# Design review: a minibinder for *Secundilactobacillus* acetyl-CoA carboxylase

The starting design is a helical minibinder of 89 residues that lies against strands, a loop and a short helix of acetyl-CoA carboxylase from *Secundilactobacillus*.

Target sequence, possibly a single domain of the enzyme: MSMMDEKNETEAEVARREAKLIYDRLVPLFDARVNRTQYWLSVTNESFEGKINFFFNSKAARQRKRSIPLHSIESSYDNLVFLELVLHELRKKTLLTIDFLGFEDKRWPSDDSHIEQKRDHLET

Starting binder: GEEEELDEVVEKLFEELLELIEAYEIESKEEGMAYAKNVVSKYVENSEKARAIANAVMYRAFRVRSLGEDEEEMKERAKEAARRILRRQ

In silico complex, binder last:
């Protein structure tokens, strides 16, 4: 075996690395000291920029929602096949609800189902 | 030209967002987006481009304050992103 394989990484290997990065960034954001806090992720498709952005969201009762950016997939990876691979790997690590925004009529490549989206009137 | 004017708007907006996020006057992406879109829409007539530019600036301002990324680097990247969006067909 030589060192030559380091530049021919598979999409699955890249997706695992991206999911690990996202997960490692979200873990320290949980605050066990505040009971009944809701946590979830947002995945937004920014088509004009060619990027998909990941946010961590938290909302405790009677407090304002807080958002923290986790990661952005670059335009070279801005396709739904890669996004699906990243999400597949991420869901092995976390059960957080994921809200999708900005995907319009797009469908998941694996099963051709519509991407169910949360509509945010301030974002459209 | 138009791009130089946009650079000034983006730079000022980016700096304002940093202050507002640090002061906890903006905490969610929706709050940040509402502020940014209001500013950019005064200078960019195409509403889809204005929204995209606002998001590009807002997201990078959050990266500085929430992830500790470099302020000058993110400001320059925000201006570059805004120019690319403005040029796009």
């Amino acid at each position: 075996m030589s060192m030559m394989d380091e530049k021919n990484e598979t999409e699955a290997e890249v997706a695992r690395r991206e999911a690990k990065l996202i997960y490692d960034r979200l873990v320290p954001l949980f605050d066990a000291r505040v009971n009944r806090t809701q946590y979830w992720l947002s995945v937004t498709n920014e088509s004009f920029e060619g990027k998909i952005n990941f946010f961590f969201n938290s909302k405790a009762a009677r407090q304002r929602k807080r958002s923290i950016p986790l990661h952005s997939i670059e335009s070279s990876y801005d396709n739904l096949v890669f996004l699906e691979l990243v999400l597949h790997e991420l869901r092995k690590k976390t059960l957080l609800t994921i809200d999708f925004l900005g995907f319009e009529d797009k469908r998941w490549p694996s099963d051709d189902s519509h991407i169910e989206q949360k509509r945010d009137h301030l974002e459209t | 030209g138009e791009e130089e004017e946009l650079d000034e708007v983006v730079e000022k907006l980016f700096e304002e967002l940093l202050e507002l996020i640090e002061a906890y006057e903006i905490e969610s992406k929706e709050e940040g987006m509402a502020y940014a879109k209001n500013v950019v829409s005064k200078y960019v007539e195409n509403s889809e481009k204005a929204r995209a530019i606002a998001n590009a600036v807002m997201y990078r301002a959050f990266r500085v304050r929430s992830l500790g990324e470099d302020e000058e680097e993110m400001k320059e990247r925000a201006k570059e992103a805004a120019r690319r969006i403005l040029r796009r067909q």

The binder's third helix runs across the target's Glu46, Phe48, Glu49, Asn53, Phe55 and Pro69, and its C-terminal end also meets Phe48. Binder residues 24 to 31, a loop and the start of the second helix, lie along the target's Arg64, Lys65 and Ser67.

All structures and changes in binding described here are computed, not measured. Each round makes one change to the running best.

## Phenylalanine 62 to tryptophan

With tryptophan at 62, the binder is predicted to bind worse. Phe62, in the third helix, rests on the target's Pro69. Tryptophan keeps that contact and hydrogen-bonds to the backbone of target Ser67, but the binder's Lys29 and Leu67 lose packing against Ser67 and Pro69, respectively. The larger ring may be awkward here.

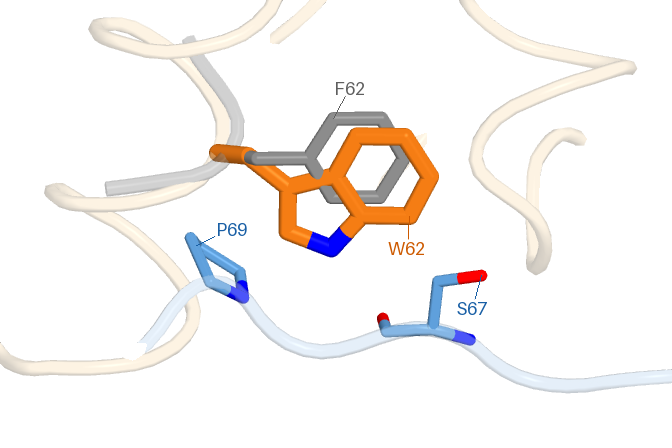
Phenylalanine 62 (old side chain, gray) to tryptophan (new, orange), with the target's Ser67 and Pro69 in blue. These views use one predicted model apiece and draw its polar contacts as dashes; the text goes by what most predictions agree on, which may be fewer bonds.

## Tyrosine 59 to arginine

Against the running best, the arginine variant's predicted binding is far worse. Tyr59, in the third helix, lies on the target's Asn53, Phe55 and Pro69 and hydrogen-bonds to the backbone of His71. The variant cannot be placed reliably, so its contacts are unknown. A flexible, charged chain is probably a poor substitute for a ring on this partly nonpolar patch.

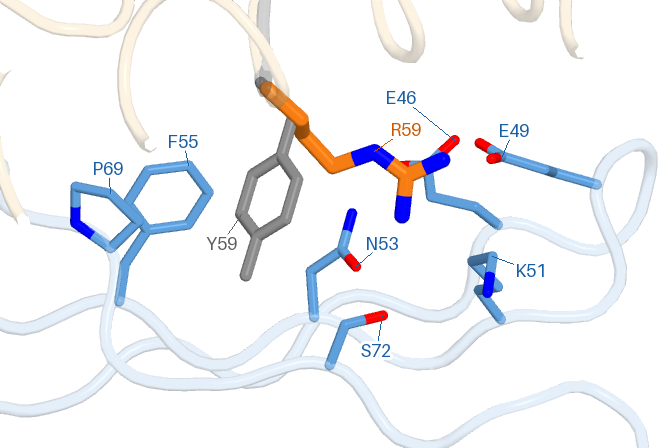
Tyrosine 59 to arginine, laid onto the earlier pose near the target's Asn53, Phe55 and Pro69.

## Phenylalanine 62 to methionine

With methionine at 62, predicted affinity goes up. It covers the target's Ser67 as well as Pro69, and the binder's Leu67 shifts from Pro69 to target Arg25. Tryptophan also reaches Ser67, so the advantage may lie in how a slim, flexible chain fits. Met62 is carried forward.

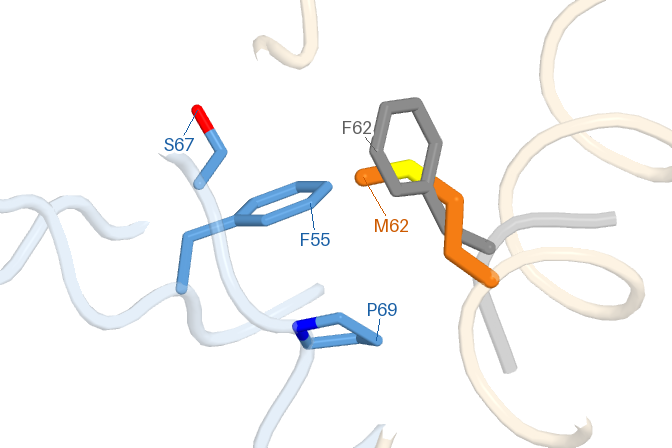
Phenylalanine 62 to methionine, beside the target's Phe55, Ser67 and Pro69.

## Glutamate 27 to histidine

The histidine change is predicted to hurt binding. Glu27, in the binder's loop, forms a salt bridge with target Arg64 and a backbone-to-backbone hydrogen bond with target Ser67. Histidine keeps the backbone bond and trades the salt bridge for a hydrogen bond. Farther off, the binder's Tyr59 loses a bond to the backbone of target Phe54. These differences do not establish a cause.

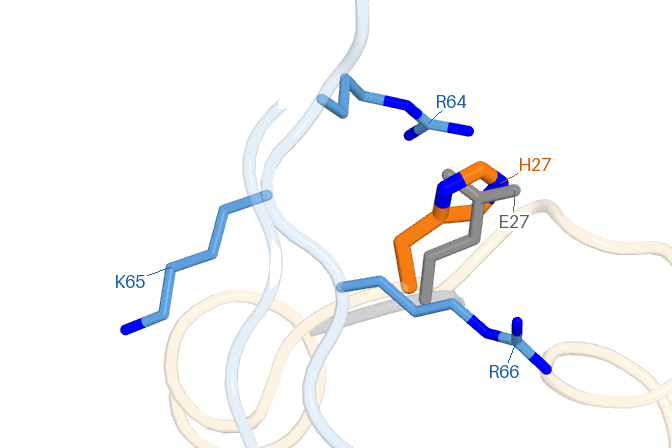
Glutamate 27 to histidine, with the target's Arg64, Lys65 and Arg66.

## Serine 28 to aspartate

With aspartate at 28, the binder is expected to bind far worse. Ser28 sits in the loop against the target's Lys65. Aspartate keeps that contact and adds a salt bridge to Lys65 and a hydrogen bond to target Ser67. The contacts look favorable and do not explain the loss.

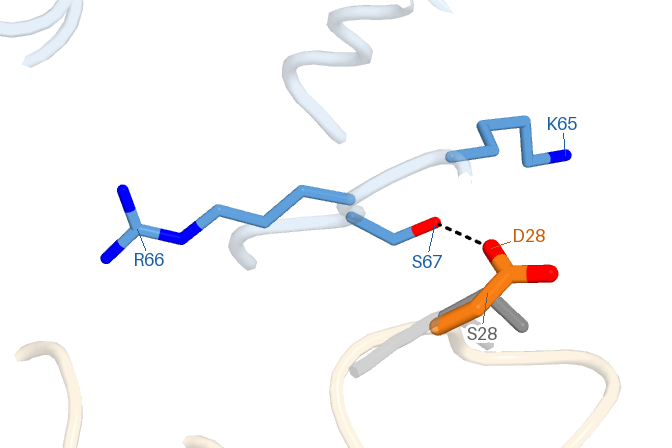
Serine 28 to aspartate, with the target's Lys65, Arg66 and Ser67.

## Isoleucine 26 to methionine

The methionine variant's computed binding falls far below that of the running best. Ile26 only grazes the target's Arg64, yet replacing it leaves no dependable model of the complex. Its branched side chain may hold the binder's loop in shape, though the contacts cannot confirm this.

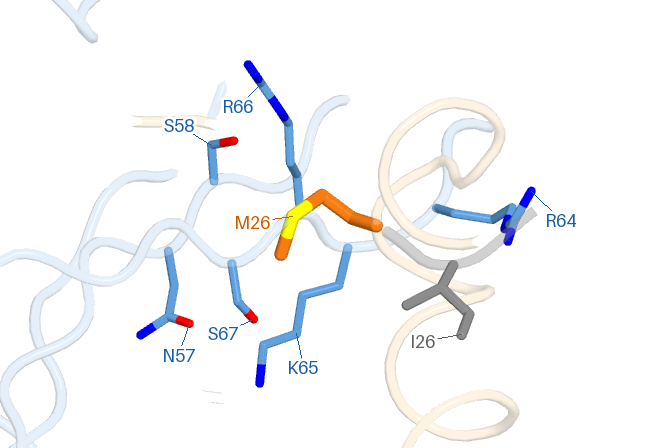
Isoleucine 26 to methionine, overlaid on the earlier pose near the target's Arg64 through Ser67.

## Tyrosine 59 to tryptophan

Under this change, modelled affinity rises. Tryptophan gives up tyrosine's hydrogen bonding to the target backbone, but keeps the packing against Asn53, Phe55 and Pro69 and extends it to His71 and Ser72. Broad coverage by a ring appears to be worth more here than the polar bonding. Trp59 joins Met62 in the running best.

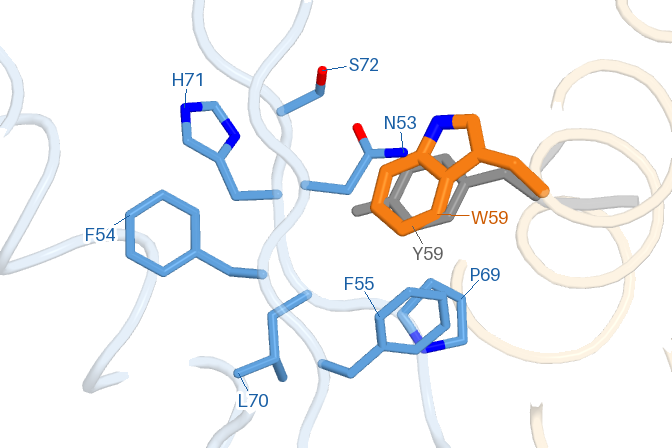
Tyrosine 59 to tryptophan, among the target's Asn53, Phe55, Pro69, His71 and Ser72.

## Glutamate 27 to aspartate

The aspartate change is roughly neutral for predicted binding. The shorter acid still lies against target Arg64, forms the salt bridge and keeps the backbone bond to target Ser67. The position seems tolerant of the difference in length, and Glu27 stays.

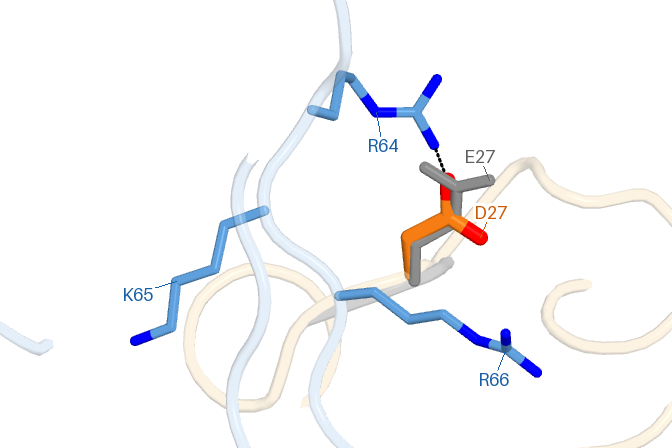
Glutamate 27 to aspartate, near the target's Arg64, Lys65 and Arg66.

## Arginine 60 to isoleucine

With isoleucine at 60, the binder is predicted to bind far worse. Arg60 reaches from the third helix to form a salt bridge with target Glu49, whereas the short, uncharged isoleucine makes no lasting contact. The binder's Glu27 also loses target Arg64, and Trp59 loses target Ser72. The bridge may help seat the whole binder.

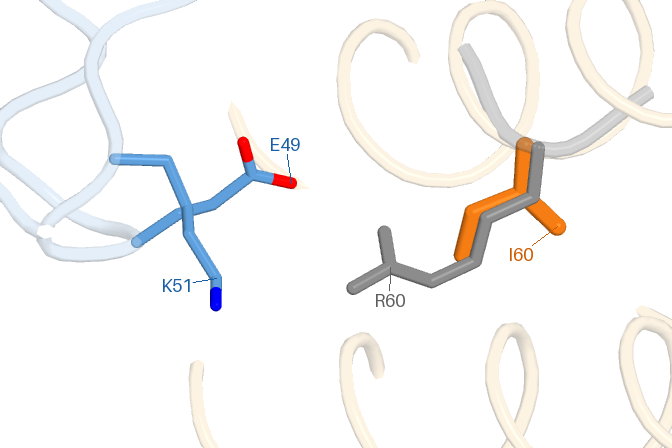
Arginine 60 to isoleucine, facing the target's Glu49 and Lys51.

## Tryptophan 59 to serine

Compared with the running best, the serine variant is far worse in predicted binding. Serine is too small to span the target surface from Phe55 to Ser72 that tryptophan covers, and the variant's placement is uncertain. Taken with the arginine result, this suggests that the site needs a large aromatic ring.

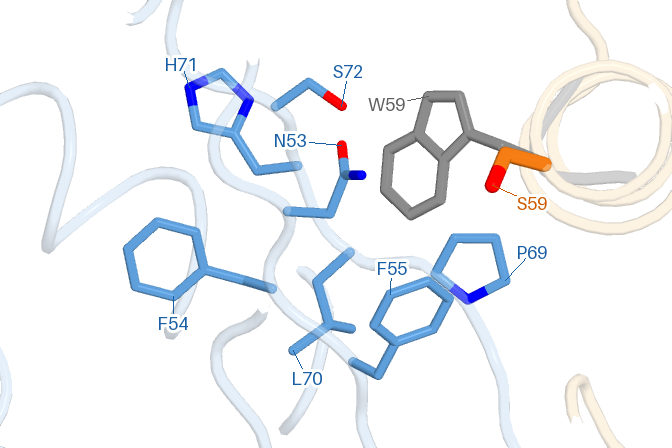
Tryptophan 59 to serine, with the target's Asn53, Phe55, Pro69, His71 and Ser72.

## Methionine 62 to phenylalanine

With phenylalanine restored at 62, computed affinity goes down. Alongside Trp59, Met62 touches the target's Phe55, Ser67 and Pro69, while phenylalanine reaches only Pro69. The binder's Met58 picks up Phe55, apparently without making up the difference, and its Lys29 moves close to the like-charged target Lys65. The preference for methionine holds with either ring at 59.

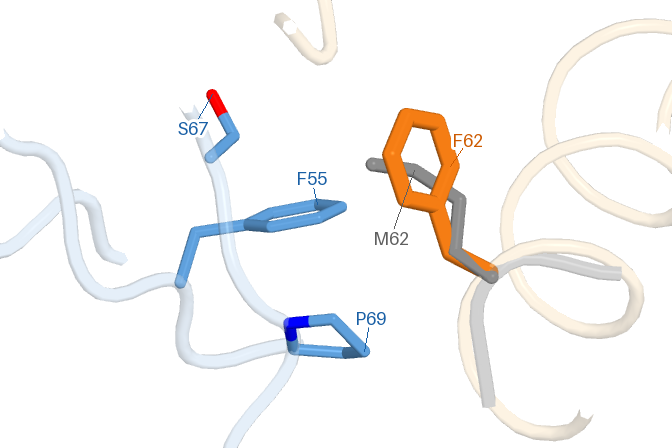
Methionine 62 to phenylalanine, beside the target's Phe55, Ser67 and Pro69.

## Serine 66 to tyrosine

The tyrosine change is predicted to help binding. Ser66, late in the third helix, touches only target Pro69, while tyrosine also covers Ile68. The binder's loop gains too: Tyr24 meets target Arg66, Glu27 forms a salt bridge with that arginine, and Ser28 makes a backbone-to-backbone bond with target Lys65. The added nonpolar packing and the closer loop may both contribute. Tyr66 is carried forward.

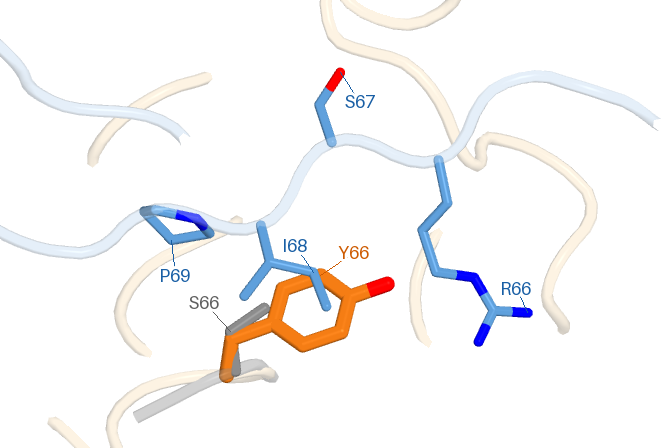
Serine 66 to tyrosine, with the target's Arg66, Ser67, Ile68 and Pro69.

## Glutamate 30 to tyrosine

With tyrosine at 30, the binder is expected to bind far worse. Glu30, early in the second helix, forms a salt bridge with target Lys65. Tyrosine rests against target Leu122 instead, and the backbone bond between binder Ser28 and Lys65 disappears. The new packing seems a poor exchange for pairing with the lysine.

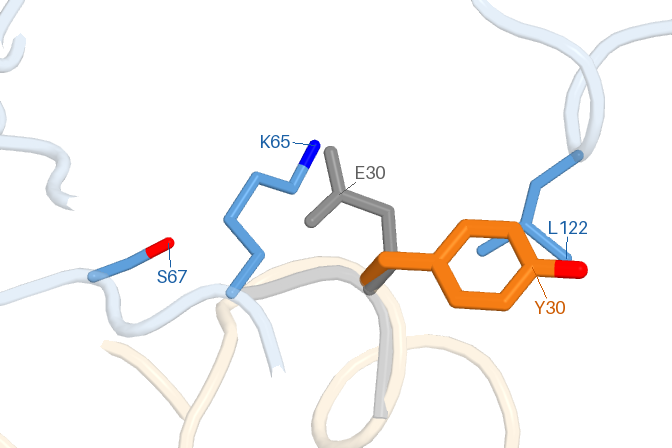
Glutamate 30 to tyrosine, near the target's Lys65, Ser67 and Leu122.

## Lysine 29 to tryptophan

The tryptophan variant's modelled binding is worse than that of the running best. Like the lysine at this second-helix position, it lies against target Phe55 and hydrogen-bonds through its backbone to target Ser67. However, the binder's Met62 loses Phe55, so the bulky ring may be displacing a useful neighbor.

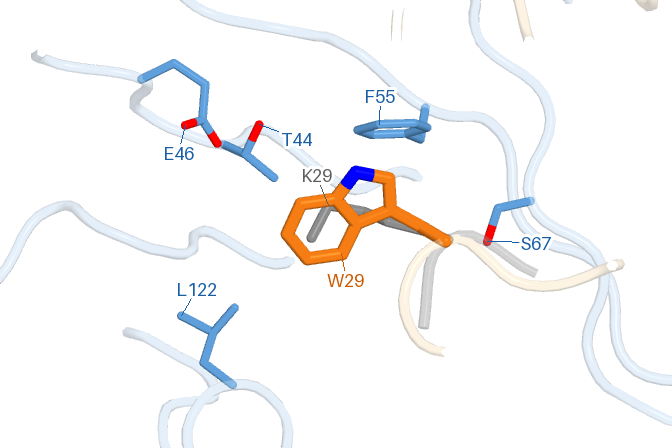
Lysine 29 to tryptophan, with the target's Thr44, Glu46, Phe55, Ser67 and Leu122.

## Glutamate 27 to leucine

With leucine at 27, predicted affinity holds about steady. Leucine keeps the packing against the target's Arg64 and Arg66 and the backbone bond to Ser67, but cannot form the salt bridge to Arg66. The binder's Tyr24 also loses Arg66, and Ser28 loses its backbone bond to target Lys65. Charge appears dispensable here, so lost charge alone is unlikely to explain the histidine result. Glu27 stays.

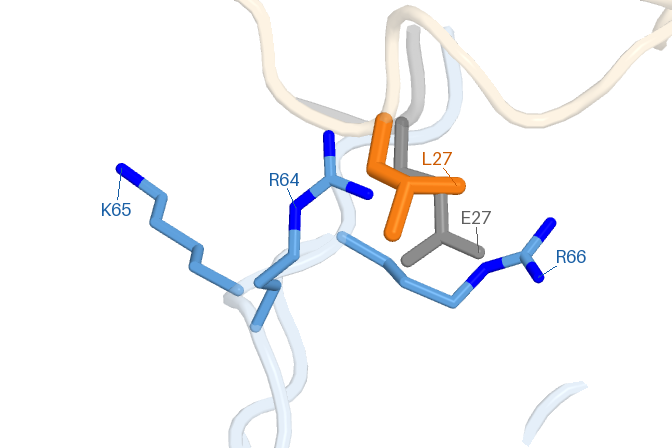
Glutamate 27 to leucine, against the target's Arg64, Lys65 and Arg66.

## Alanine 56 to isoleucine

The isoleucine change is computed to weaken binding. Ala56, in the third helix, just brushes target Glu49, while isoleucine presses against it. The binder's Arg60 loses its salt bridge to Glu49, its Asn55 switches its hydrogen bond from target Glu46 to Glu49, and its Arg88 loses a bond to the backbone of target Ser47. The extra bulk probably disrupts this polar network.

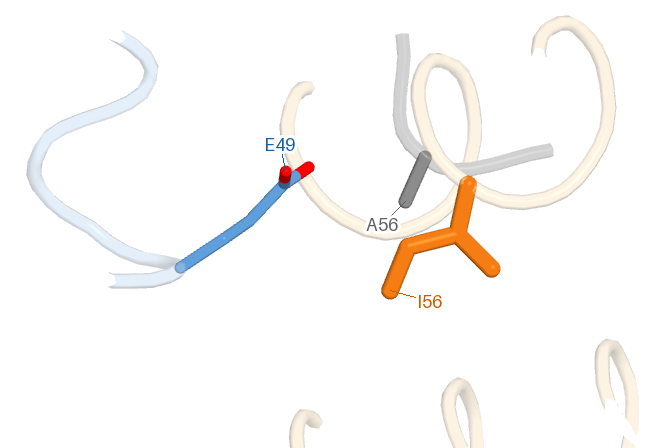
Alanine 56 to isoleucine, next to the target's Glu49.

## Arginine 88 to histidine

With histidine at 88, the binder is predicted to bind about as well. Arg88, in the C-terminal tail, lies against target Phe48 and hydrogen-bonds to the backbone of Ser47 and Phe48. Histidine keeps only the packing, and the distant bond between binder Ser28 and target Lys65 is lost. These hydrogen bonds seem to add little. Arg88 stays.

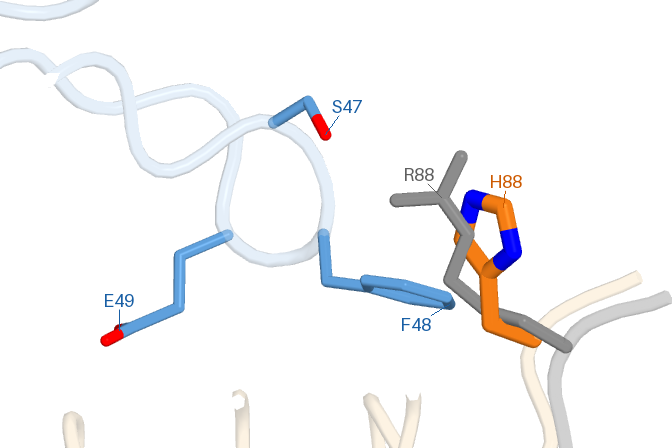
Arginine 88 to histidine, with the target's Ser47, Phe48 and Glu49.

## Lysine 49 to phenylalanine

The phenylalanine variant and the running best are about equivalent in predicted binding. Both side chains lean from the third helix onto target Phe48, and binder Ser28 again loses its backbone bond to target Lys65. Lysine's hydrocarbon stem may already supply what a ring would offer, and Lys49 stays.

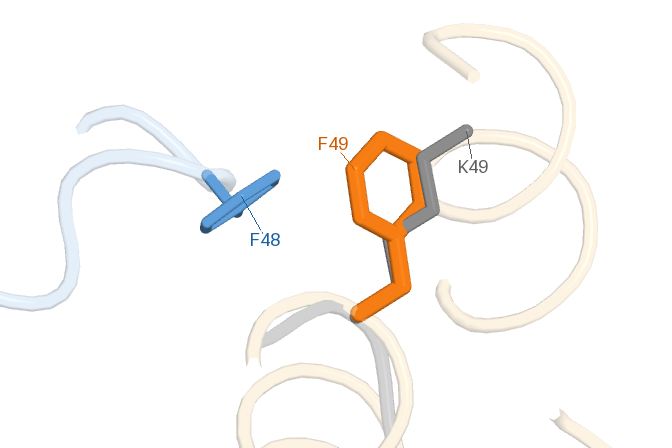
Lysine 49 to phenylalanine, beside the target's Phe48.

## The resulting design

The overall best carries tyrosine 59 to tryptophan, phenylalanine 62 to methionine and serine 66 to tyrosine, all on one face of the third helix. It is predicted to bind far better than the start, and its interface is modelled with confidence.

Final binder: GEEEELDEVVEKLFEELLELIEAYEIESKEEGMAYAKNVVSKYVENSEKARAIANAVMWRAMRVRYLGEDEEEMKERAKEAARRILRRQ

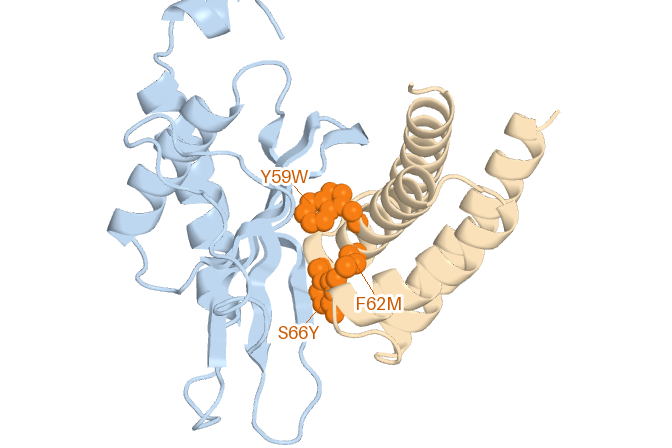
The final complex, with the target in pale blue, the binder in pale orange and the changed side chains as orange spheres.

## What this target wants

The predictions favor close nonpolar coverage of the target's Phe55, Ile68 and Pro69. On the binder, that means a large aromatic at 59, best of all tryptophan among those tried, a flexible methionine at 62 and tyrosine at 66.

On either side, they favor keeping binder Arg60 paired with target Glu49 and binder Glu30 with target Lys65. They also favor leaving the binder's Ile26, Ser28, Lys29 and Ala56 as they are, though each is tested against only one alternative. Binder position 27 accepts glutamate, aspartate or leucine, and positions 49 and 88 tolerate the replacements tried around target Phe48.

The changes to avoid, by these predictions, are arginine or serine at binder position 59, aromatic rings at 62, histidine at 27, and added bulk at 29 or 56. An extra contact is no guarantee of better predicted binding, as aspartate at 28 shows, and each change needs checking for what its neighbors lose.